User: A histidine, clustered with two others, marks this site on endoribonuclease YbeY from Desulfovibrionaceae.

The target sequence is: MTCDISIVNETRLDPRFPFSRHELGDLMNILLDSLGLEGCSLVIKLVADQEIARLNKEFMGCVGPTNVLSFPVADEPELGVRQEGEGPVFLGELALSVDAVGREASLYGQPPVLHLARLLAHGTLHLAGYDHGDSMYDMTDAAVDRVQLEYAVVE

The starting minibinder, our first reference, is: GRGPYVNPSAIEYLVYFVRGGENPEELLRKFLQLYNMTAEELAEQLSEEDYEKIADVLEKVMKEEEAQ

The predicted pose of the binder on its target:
């Protein structure tokens, strides 16, 4: 599987943050495969709370930081219809707060890597045109379970 | 289309965990403390749909805040 994932680091990562750019790429490949989005591409911008709060206010009209914001290219992307020779389907961008990963993992009693996977899977499903609902949570849960299994076998 | 922005927010996962948890009032109180907000302030940020999903828990905590 070949996924075109662009990771933009717009904040300094805490040394205890377990996600190198390589590890994030591996994580995203697992998530995209689990979600049935192998032929897609996206941009992930890693930001801190201050920047995501600015984006949240500017684009959503909401006050304060949040965990992840999705900026889709289309409401309902054409995921299953590709002509031979076409490149991957670009879904759009995610802005992810690295501060929120640690904060919320602690709050919900989740390992940070699994909570990161949950936020990325959820944001990616929004980019792909899924709406909030029980099926979206179920797909996210399944993707997170797969990450848990894959990470358990990686040194 | 729906425009360029879709928000999977901290509030959405709060609603998910509150609905599935054994002690939803405690989880909600911890969230409010962590984000330095009141239950009323949270209610103002929720969509009508999300409010209805956790109304029982949210209103109980709001009553407790009013009683203090």
């Amino acid at each position: 599987m070949t996924c075109d994932i662009s990771i933009v680091n717009e904040t300094r990562l805490d040394p205890r943050f377990p996600f190198s750019r390589h590890e994030l790429g591996d994580l995203m490949n697992i998530l995209l495969d689990s979600l049935g989005l192998e032929g897609c591409s996206l941009v992930i911008k890693l930001v801190a709370d201050q920047e995501i709060a600015r984006l949240n206010k500017e684009f959503m009209g909401c006050v304060g930081p949040t965990n992840v914001l999705s900026f889709p290219v289309a409401d309902e992307p054409e995921l299953g219809v590709r002509q031979e020779g076409e490149g991957p389907v670009f879904l759009g961008e995610l802005a992810l707060s690295v501060d929120a990963v640690g904060r919320e993992a602690s709050l919900y009693g989740q390992p940070p890597v699994l909570h990161l996977a949950r936020l990325l899977a959820h944001g990616t499903l929004h980019l792909a045109g899924y709406d909030h609902g029980d099926s979206m949570y179920d797909m996210t849960d399944a993707a997170v379970d797969r990450v848990q299994l894959e990470y358990a076998v990686v040194e | 289309g729906r425009g360029p922005y879709v928000n999977p927010s901290a509030i959405e996962y709060l609603v998910y965990f509150v609905r599935g948890g054994e002690n939803p009032e405690e989880l909600l109180r911890k969230f409010l403390q962590l984000y330095n907000m009141t239950a009323e302030e949270l209610a103002e940020q929720l969509s009508e749909e999300d409010y209805e999903k956790i109304a029982d828990v949210l209103e109980k905590v709001m009553k407790e805040e009013e009683a203090q």

What do P4K, P8V and L27F do?

Reply: All structures and binding effects here are predictions, with no binder made or tested. The binder's Pro4 lies in the opening loop, Pro8 in helix 1 and Leu27 in helix 2. Their partners are unknown because the starting design has no reliable placement on the target. This mutant ranks worse and is not reliably placed either, so contacts cannot say why.

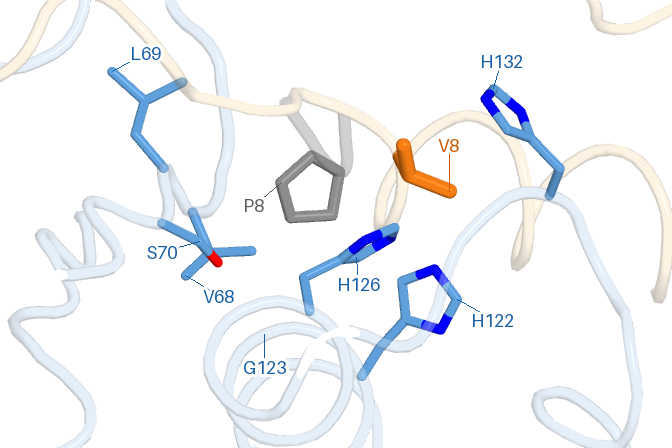
P8V near the target's Val68, His122 and His126, with the old side chain gray, the new one orange and target residues blue. The close-ups each come from a single predicted structure, whose polar contacts are dashed; some don't hold up in repeat predictions, and the text doesn't count them.

User: What about F17I with R19K?

Reply: In helix 1, an aromatic ring becomes a branched chain and one positive residue replaces another. Binding is predicted to weaken, with the pose too uncertain to offer a reason.

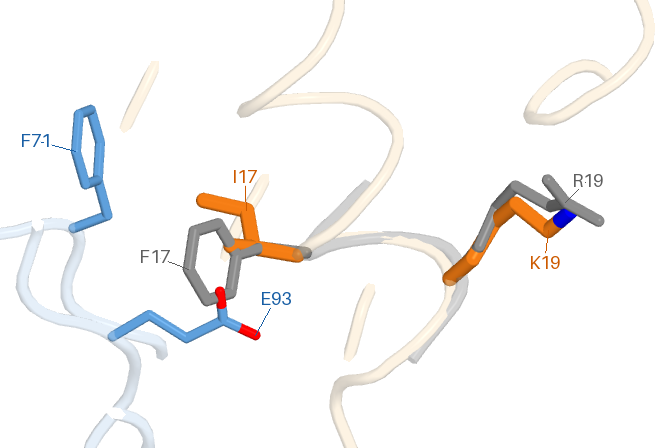
F17I and R19K near the target's Phe71 and Glu93, with the old binder overlaid on the new pose.

User: And F17I alongside Y5R and L34Y?

Reply: Besides losing the helix 1 ring, the binder gains a positive charge in its loop and a tyrosine in helix 2. It ranks about the same and still lacks a settled pose.

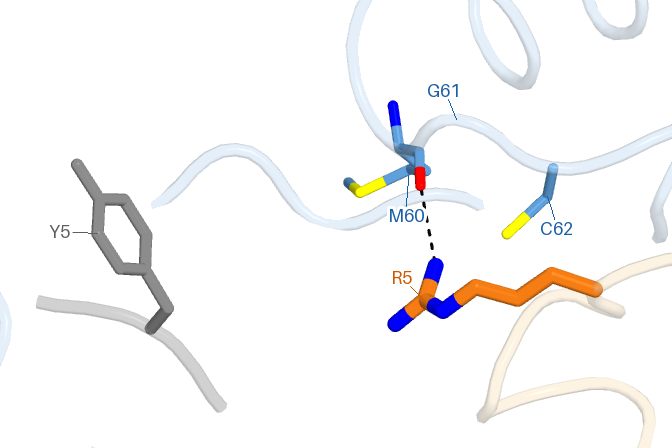
Y5R beside the target's Met60, Gly61 and Cys62, with the old binder overlaid on the new pose.

User: How do R2H, P4I and E12H fare?

Reply: They remove a charge and a rigid proline from the loop, and an acid from helix 1. The mutant is less likely to bind, by the model, and has no dependable interface to interpret.

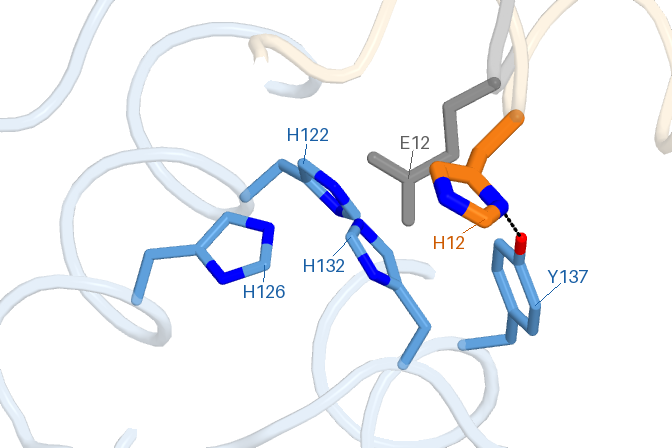
E12H near the target's His122, His126, His132 and Tyr137.

User: What happens with R2G, P8G and R19A?

Reply: All three trim side chains, in the loop and helix 1. Predicted binding hardly changes, and the placement stays uncertain.

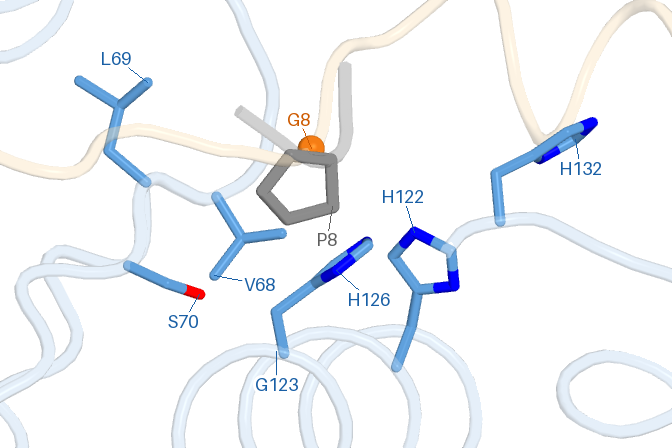
P8G near the target's Val68, Ser70 and His122.

User: And P8M with S9Y?

Reply: These put bulkier side chains at neighboring helix 1 positions. The ranking holds about level, again without a trustworthy pose.

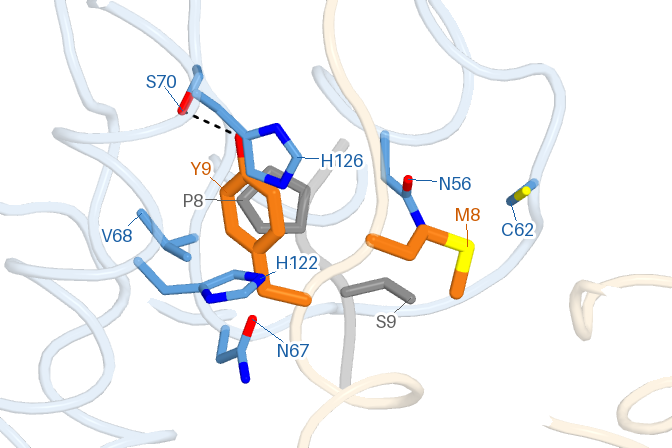
S9Y and P8M near the target's Asn67, Val68 and His122.

User: What about E12I, L14K and L34F?

Reply: Helix 1 loses an acid and gains a lysine, while helix 2 gains a ring. Together they are predicted to diminish binding, for reasons the unresolved pose leaves open.

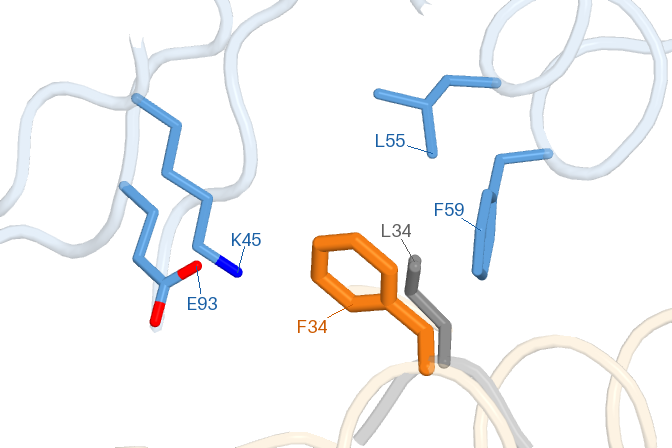
L34F near the target's Leu55 and Phe59, with the old binder overlaid on the new pose.

User: How about P8Q, S9A and Y35D?

Reply: Helix 1 loses a proline and a hydroxyl, and an acid replaces a helix 2 tyrosine. This ranks worse, with no reliable contacts to explain it. The starting design remains the reference.

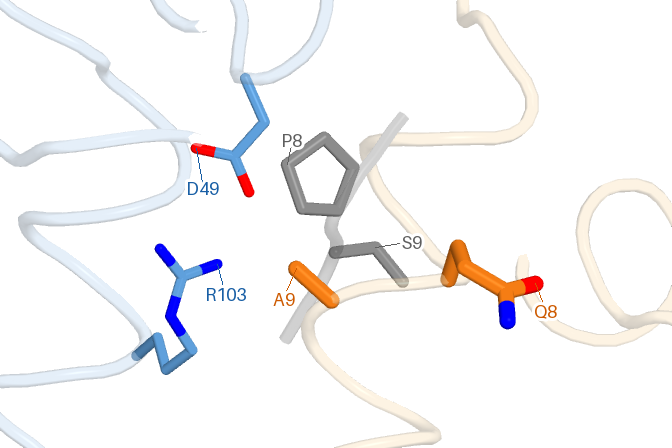
P8Q and S9A near the target's Asp49 and Arg103, with the old binder overlaid on the new pose.

User: What do S9H, Y13D and V57A do?

Reply: The binder's Ser9 and Tyr13 sit in helix 1 and Val57 in helix 4, all without known partners. The mutant ranks better and becomes the reference.

It also takes a definite pose. Its His9 rests against the target's Val68, His122, Gly123 and His126, and hydrogen-bonds to Ser70 and His126. Its Asp13 meets the target's Arg118 and hydrogen-bonds to His122, though it lies near the similarly charged Glu104. The binder's Ala57 makes no lasting contact. Compact polar groups plausibly suit this histidine-rich patch, but no single swap can take the credit.

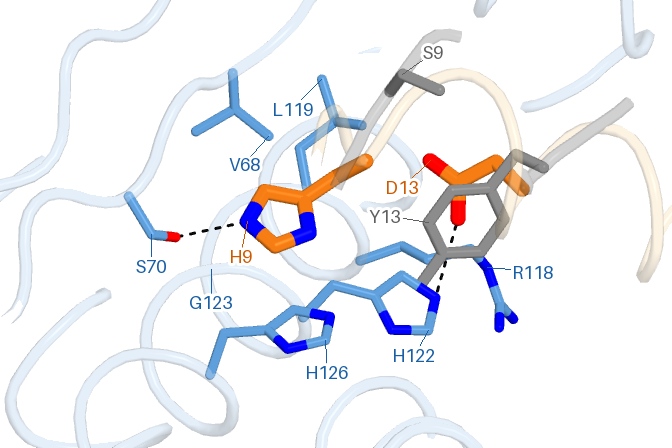
Y13D and S9H among the target's Ser70, Arg118, His122 and His126.

User: And V6F, L27M and Y35K?

Reply: In the binder's loop, Val6 touches the target's Met60. In helix 2, Leu27 lies against the target's Leu107 and Tyr108, while Tyr35 meets the target's Pro65, Thr66 and Glu104, hydrogen-bonding to the last. The mutant is predicted to bind far more weakly. It loses its defined pose, perhaps because several supports change at once.

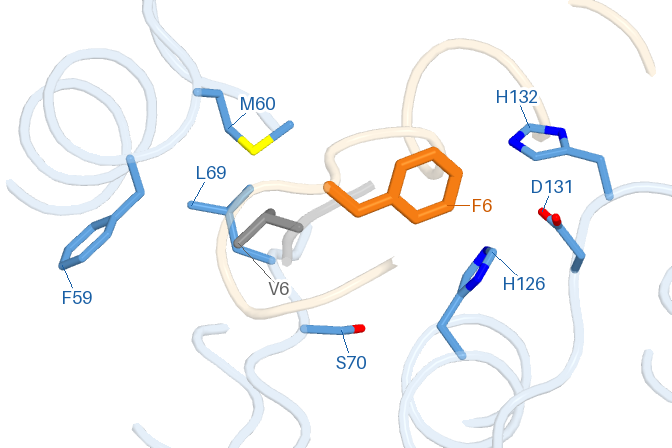
V6F near the target's Phe59, Met60 and Leu69.

User: What about H9M, A10E and D13N?

Reply: In helix 1, His9 and Asp13 contact the patch around the target's His122, and the backbone of Ala10 hydrogen-bonds to the target's Asn67. Predicted binding is about unchanged, so the reference stays.

The pose shifts. The binder's Met9 touches the target's Val68 and His122, its Asn13 reaches Tyr108, and its Glu10 sits near the negative Glu104. Loop contacts with the target's Phe59, Met60 and Phe71 disappear. Apparently neither the binder's His9 nor its Asp13 is indispensable.

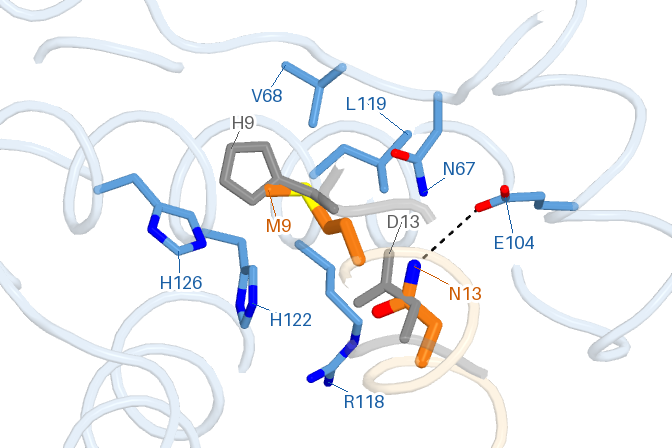
H9M and D13N near the target's Val68, Glu104 and His122.

User: How do V6L and F17W fare?

Reply: The binder's Val6 leans on the target's Met60, and its Phe17 on Tyr108, Gln110 and Arg118. The pair is predicted to strengthen binding and carries forward into the reference.

Both larger side chains keep those partners. The binder's Asp13 trades contact with the target's Arg118 for a hydrogen bond to Asn67, its Tyr16 hydrogen-bonds to Arg118, and its Arg19 forms a salt bridge with Asp134, while its Pro4 leaves Phe59. Tryptophan's broad ring may cover the tyrosine and arginine better, though its effect is not isolated.

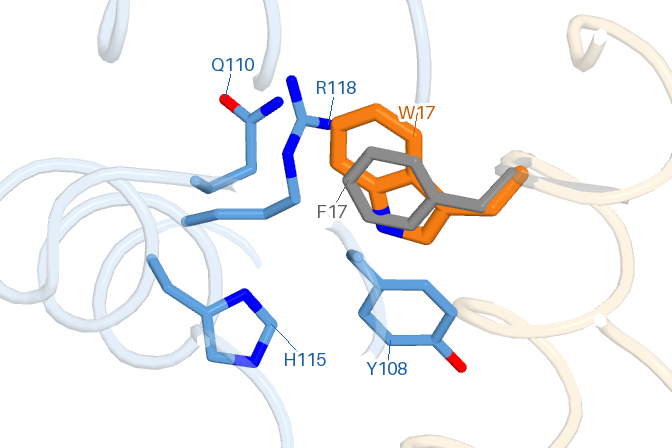
F17W beside the target's Tyr108, Gln110 and Arg118.

User: What happens with P4F and Y5K?

Reply: The binder's loop residues Pro4 and Tyr5 only graze the target's Met60. This mutant ranks worse. Its Phe4 touches the target's Val63, and its Lys5 meets Cys62 and makes a backbone-to-backbone hydrogen bond with Val63. Losses elsewhere may outweigh these gains: the binder's His9, Tyr35 and Lys53 lose interactions with the target's His122, Arg103 and Asp134, respectively.

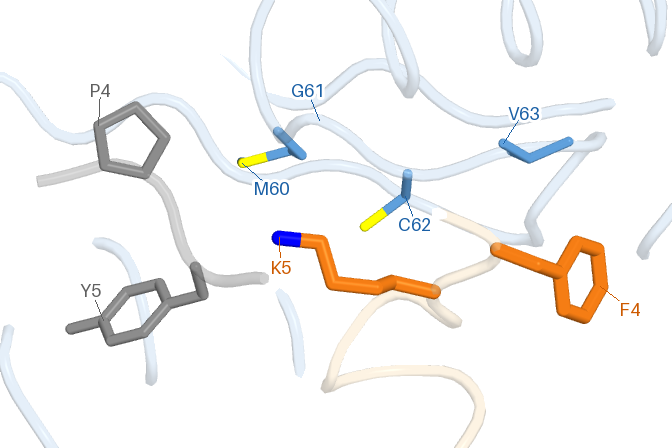
Y5K and P4F beside the target's Cys62 and Val63, with the old binder overlaid on the new pose.

User: And Y5K with A10L and E65Q?

Reply: The binder's Tyr5 brushes the target's Met60, its Ala10 bonds through the backbone to Asn67, and its Glu65, in helix 4, has no regular partner. The mutant is predicted to bind more tightly and becomes the reference.

Its Lys5 again meets the target's Cys62 and pairs backbones with Val63, while its Leu10 skims Pro65, Thr66, Asn67 and Glu104. The binder's Asn7 and Asp13 gain hydrogen bonds to the target's Asn56 and Tyr137, respectively, although its His9 lets go of Val68 and Ser70 and its Glu12 loses a bond to His122. Y5K thus appears in both a gain and a loss, which casts suspicion on P4F.

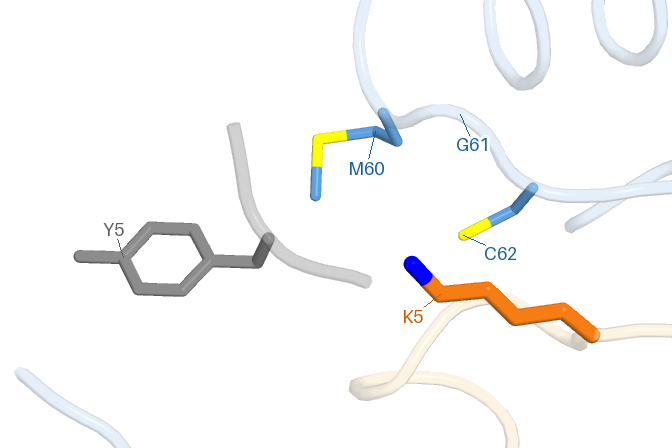
Y5K beside the target's Met60, Gly61 and Cys62, with the old binder overlaid on the new pose.

User: What about P4F, K30L and M62K?

Reply: The binder's Pro4 now rests on the target's Val63, and its Lys30, in helix 2, on Leu107. Its Met62, in helix 4, has no stable contact. Binding is predicted to weaken. The new Phe4 loses the target's Val63, Leu30 keeps Leu107, and the binder's His9 gains a hydrogen bond to the target's His126. Proline may shape this loop better, but the other swaps could contribute.

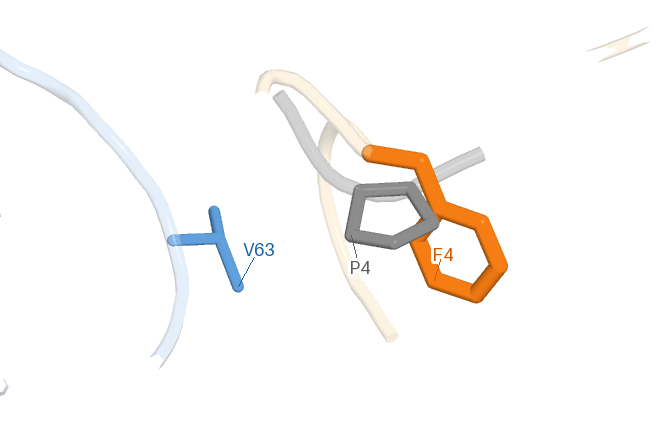
P4F near the target's Val63.

User: How about G3P, G21S and D56A?

Reply: Neither the two loop glycines nor the helix 4 aspartate holds on to the target. By the model, this mutant is less likely to bind. The replacements make no steady contacts either, so the interface does not explain it. Lost glycine flexibility is one possibility.

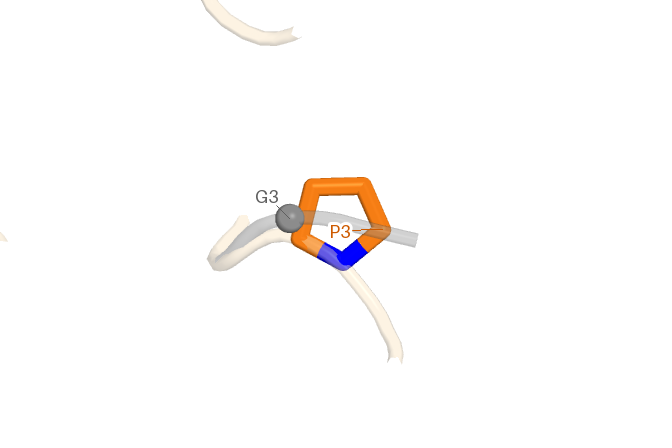
G3P, with no target residue close enough to draw.

User: What do L6M, L34A and Y35L do?

Reply: The binder's Leu6 lightly touches the target's Cys62 and Val63. In helix 2, its Leu34 lies against Arg103 and Leu107, and its Tyr35 hydrogen-bonds to Arg103. The mutant ranks far worse.

Its Met6 still grazes the target's Cys62, but Ala34 and Leu35 both disengage. Helix 1 gains hydrogen bonds to the target's Val68, His122 and Arg118 while losing the one to Tyr137. The likely cost is helix 2's grip, since alanine has little reach and leucine has no hydroxyl.

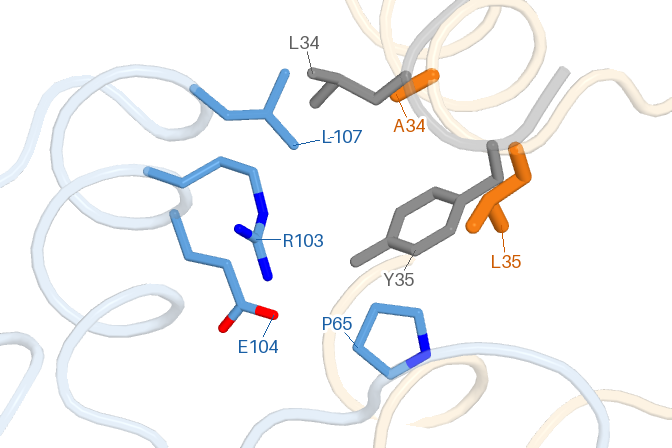
L34A and Y35L near the target's Pro65, Arg103, Glu104 and Leu107.

User: And K30L with K63A?

Reply: The binder's Lys30 contacts the target's Leu107, while its Lys63, in helix 4, has no consistent partner. The pair is predicted to diminish binding. The new Leu30 only brushes that leucine, and Ala63 stays unengaged. Both mutants containing K30L rank worse, so lysine's length or charge may matter, though that swap never appears alone.

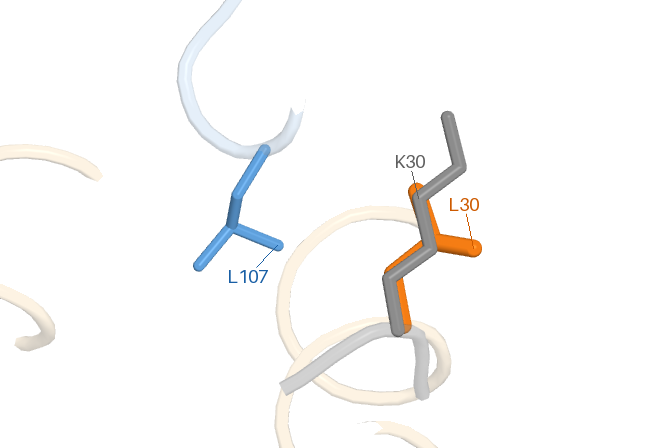
K30L beside the target's Leu107.

User: What about E22K and Q33K?

Reply: The binder's Glu22, in a loop, and Gln33, in helix 2, have no persistent target contacts. The ranking is essentially unchanged, and the reference stays. Neither lysine engages the target, which may be why, although the binder's Glu12 slips off the target's His132.

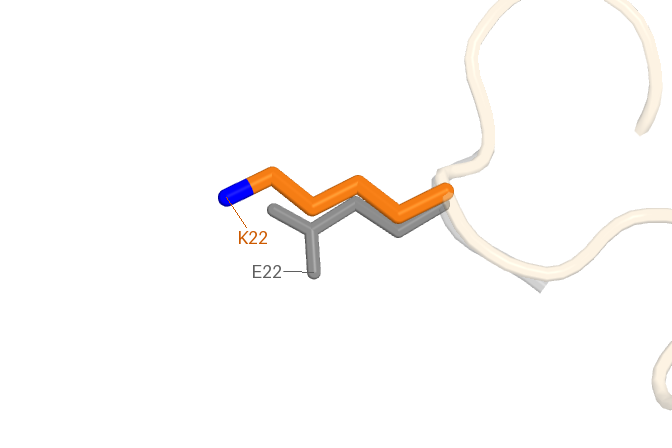
E22K, with no target residue close enough to draw.

User: Which design is best overall?

Reply: It carries Y5K, V6L, S9H, A10L, Y13D, F17W, V57A and E65Q. It ranks far better than the start and has a confidently predicted interface.

Its sequence is: GRGPKLNPHLIEDLVYWVRGGENPEELLRKFLQLYNMTAEELAEQLSEEDYEKIADALEKVMKEQEAQ

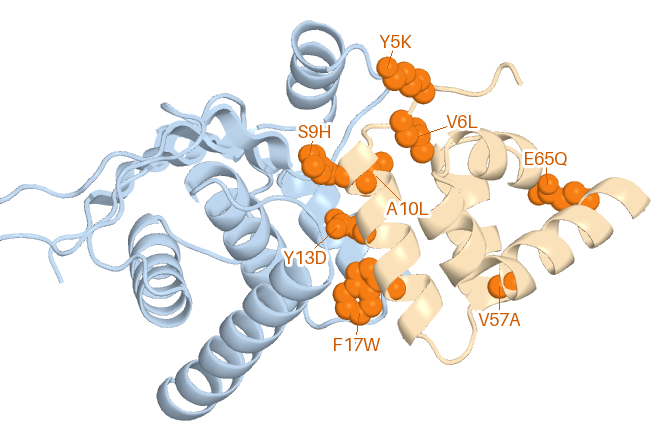
The whole final complex, with the target pale blue, the binder pale orange and side chains that differ from the start as orange spheres.

User: What does this target want from a binder?

Reply: The predictions favor contact through the opening loop and the first two helices, though every swap comes in a group, so individual roles are inferred. In the loop, the binder's Pro4 and Lys5 follow the target's Cys62 and Val63, partly through backbone pairing, and its Asn7 offers an amide to Asn56.

In helix 1, they favor a compact polar residue at position 13, where aspartate bonds to the target's Asn67 and Tyr137, and a broad aromatic at 17 against Tyr108, Gln110 and Arg118. The binder's Tyr16 lies on the target's Tyr137 and bonds to Asp141. Position 9 seems more tolerant, as does the contact between the binder's Glu12 and the target's His132.

In helix 2, they favor leucines at 27 and 34 and lysine at 30 around the target's Leu107, with a hydrogen-bonding tyrosine at 35 facing Arg103. Both of the largest predicted losses replace that tyrosine together with one of those leucines, making this the chief change to avoid. The predictions also lean against phenylalanine at 4 and leucine at 30, and against assuming that positions outside the interface are free to change.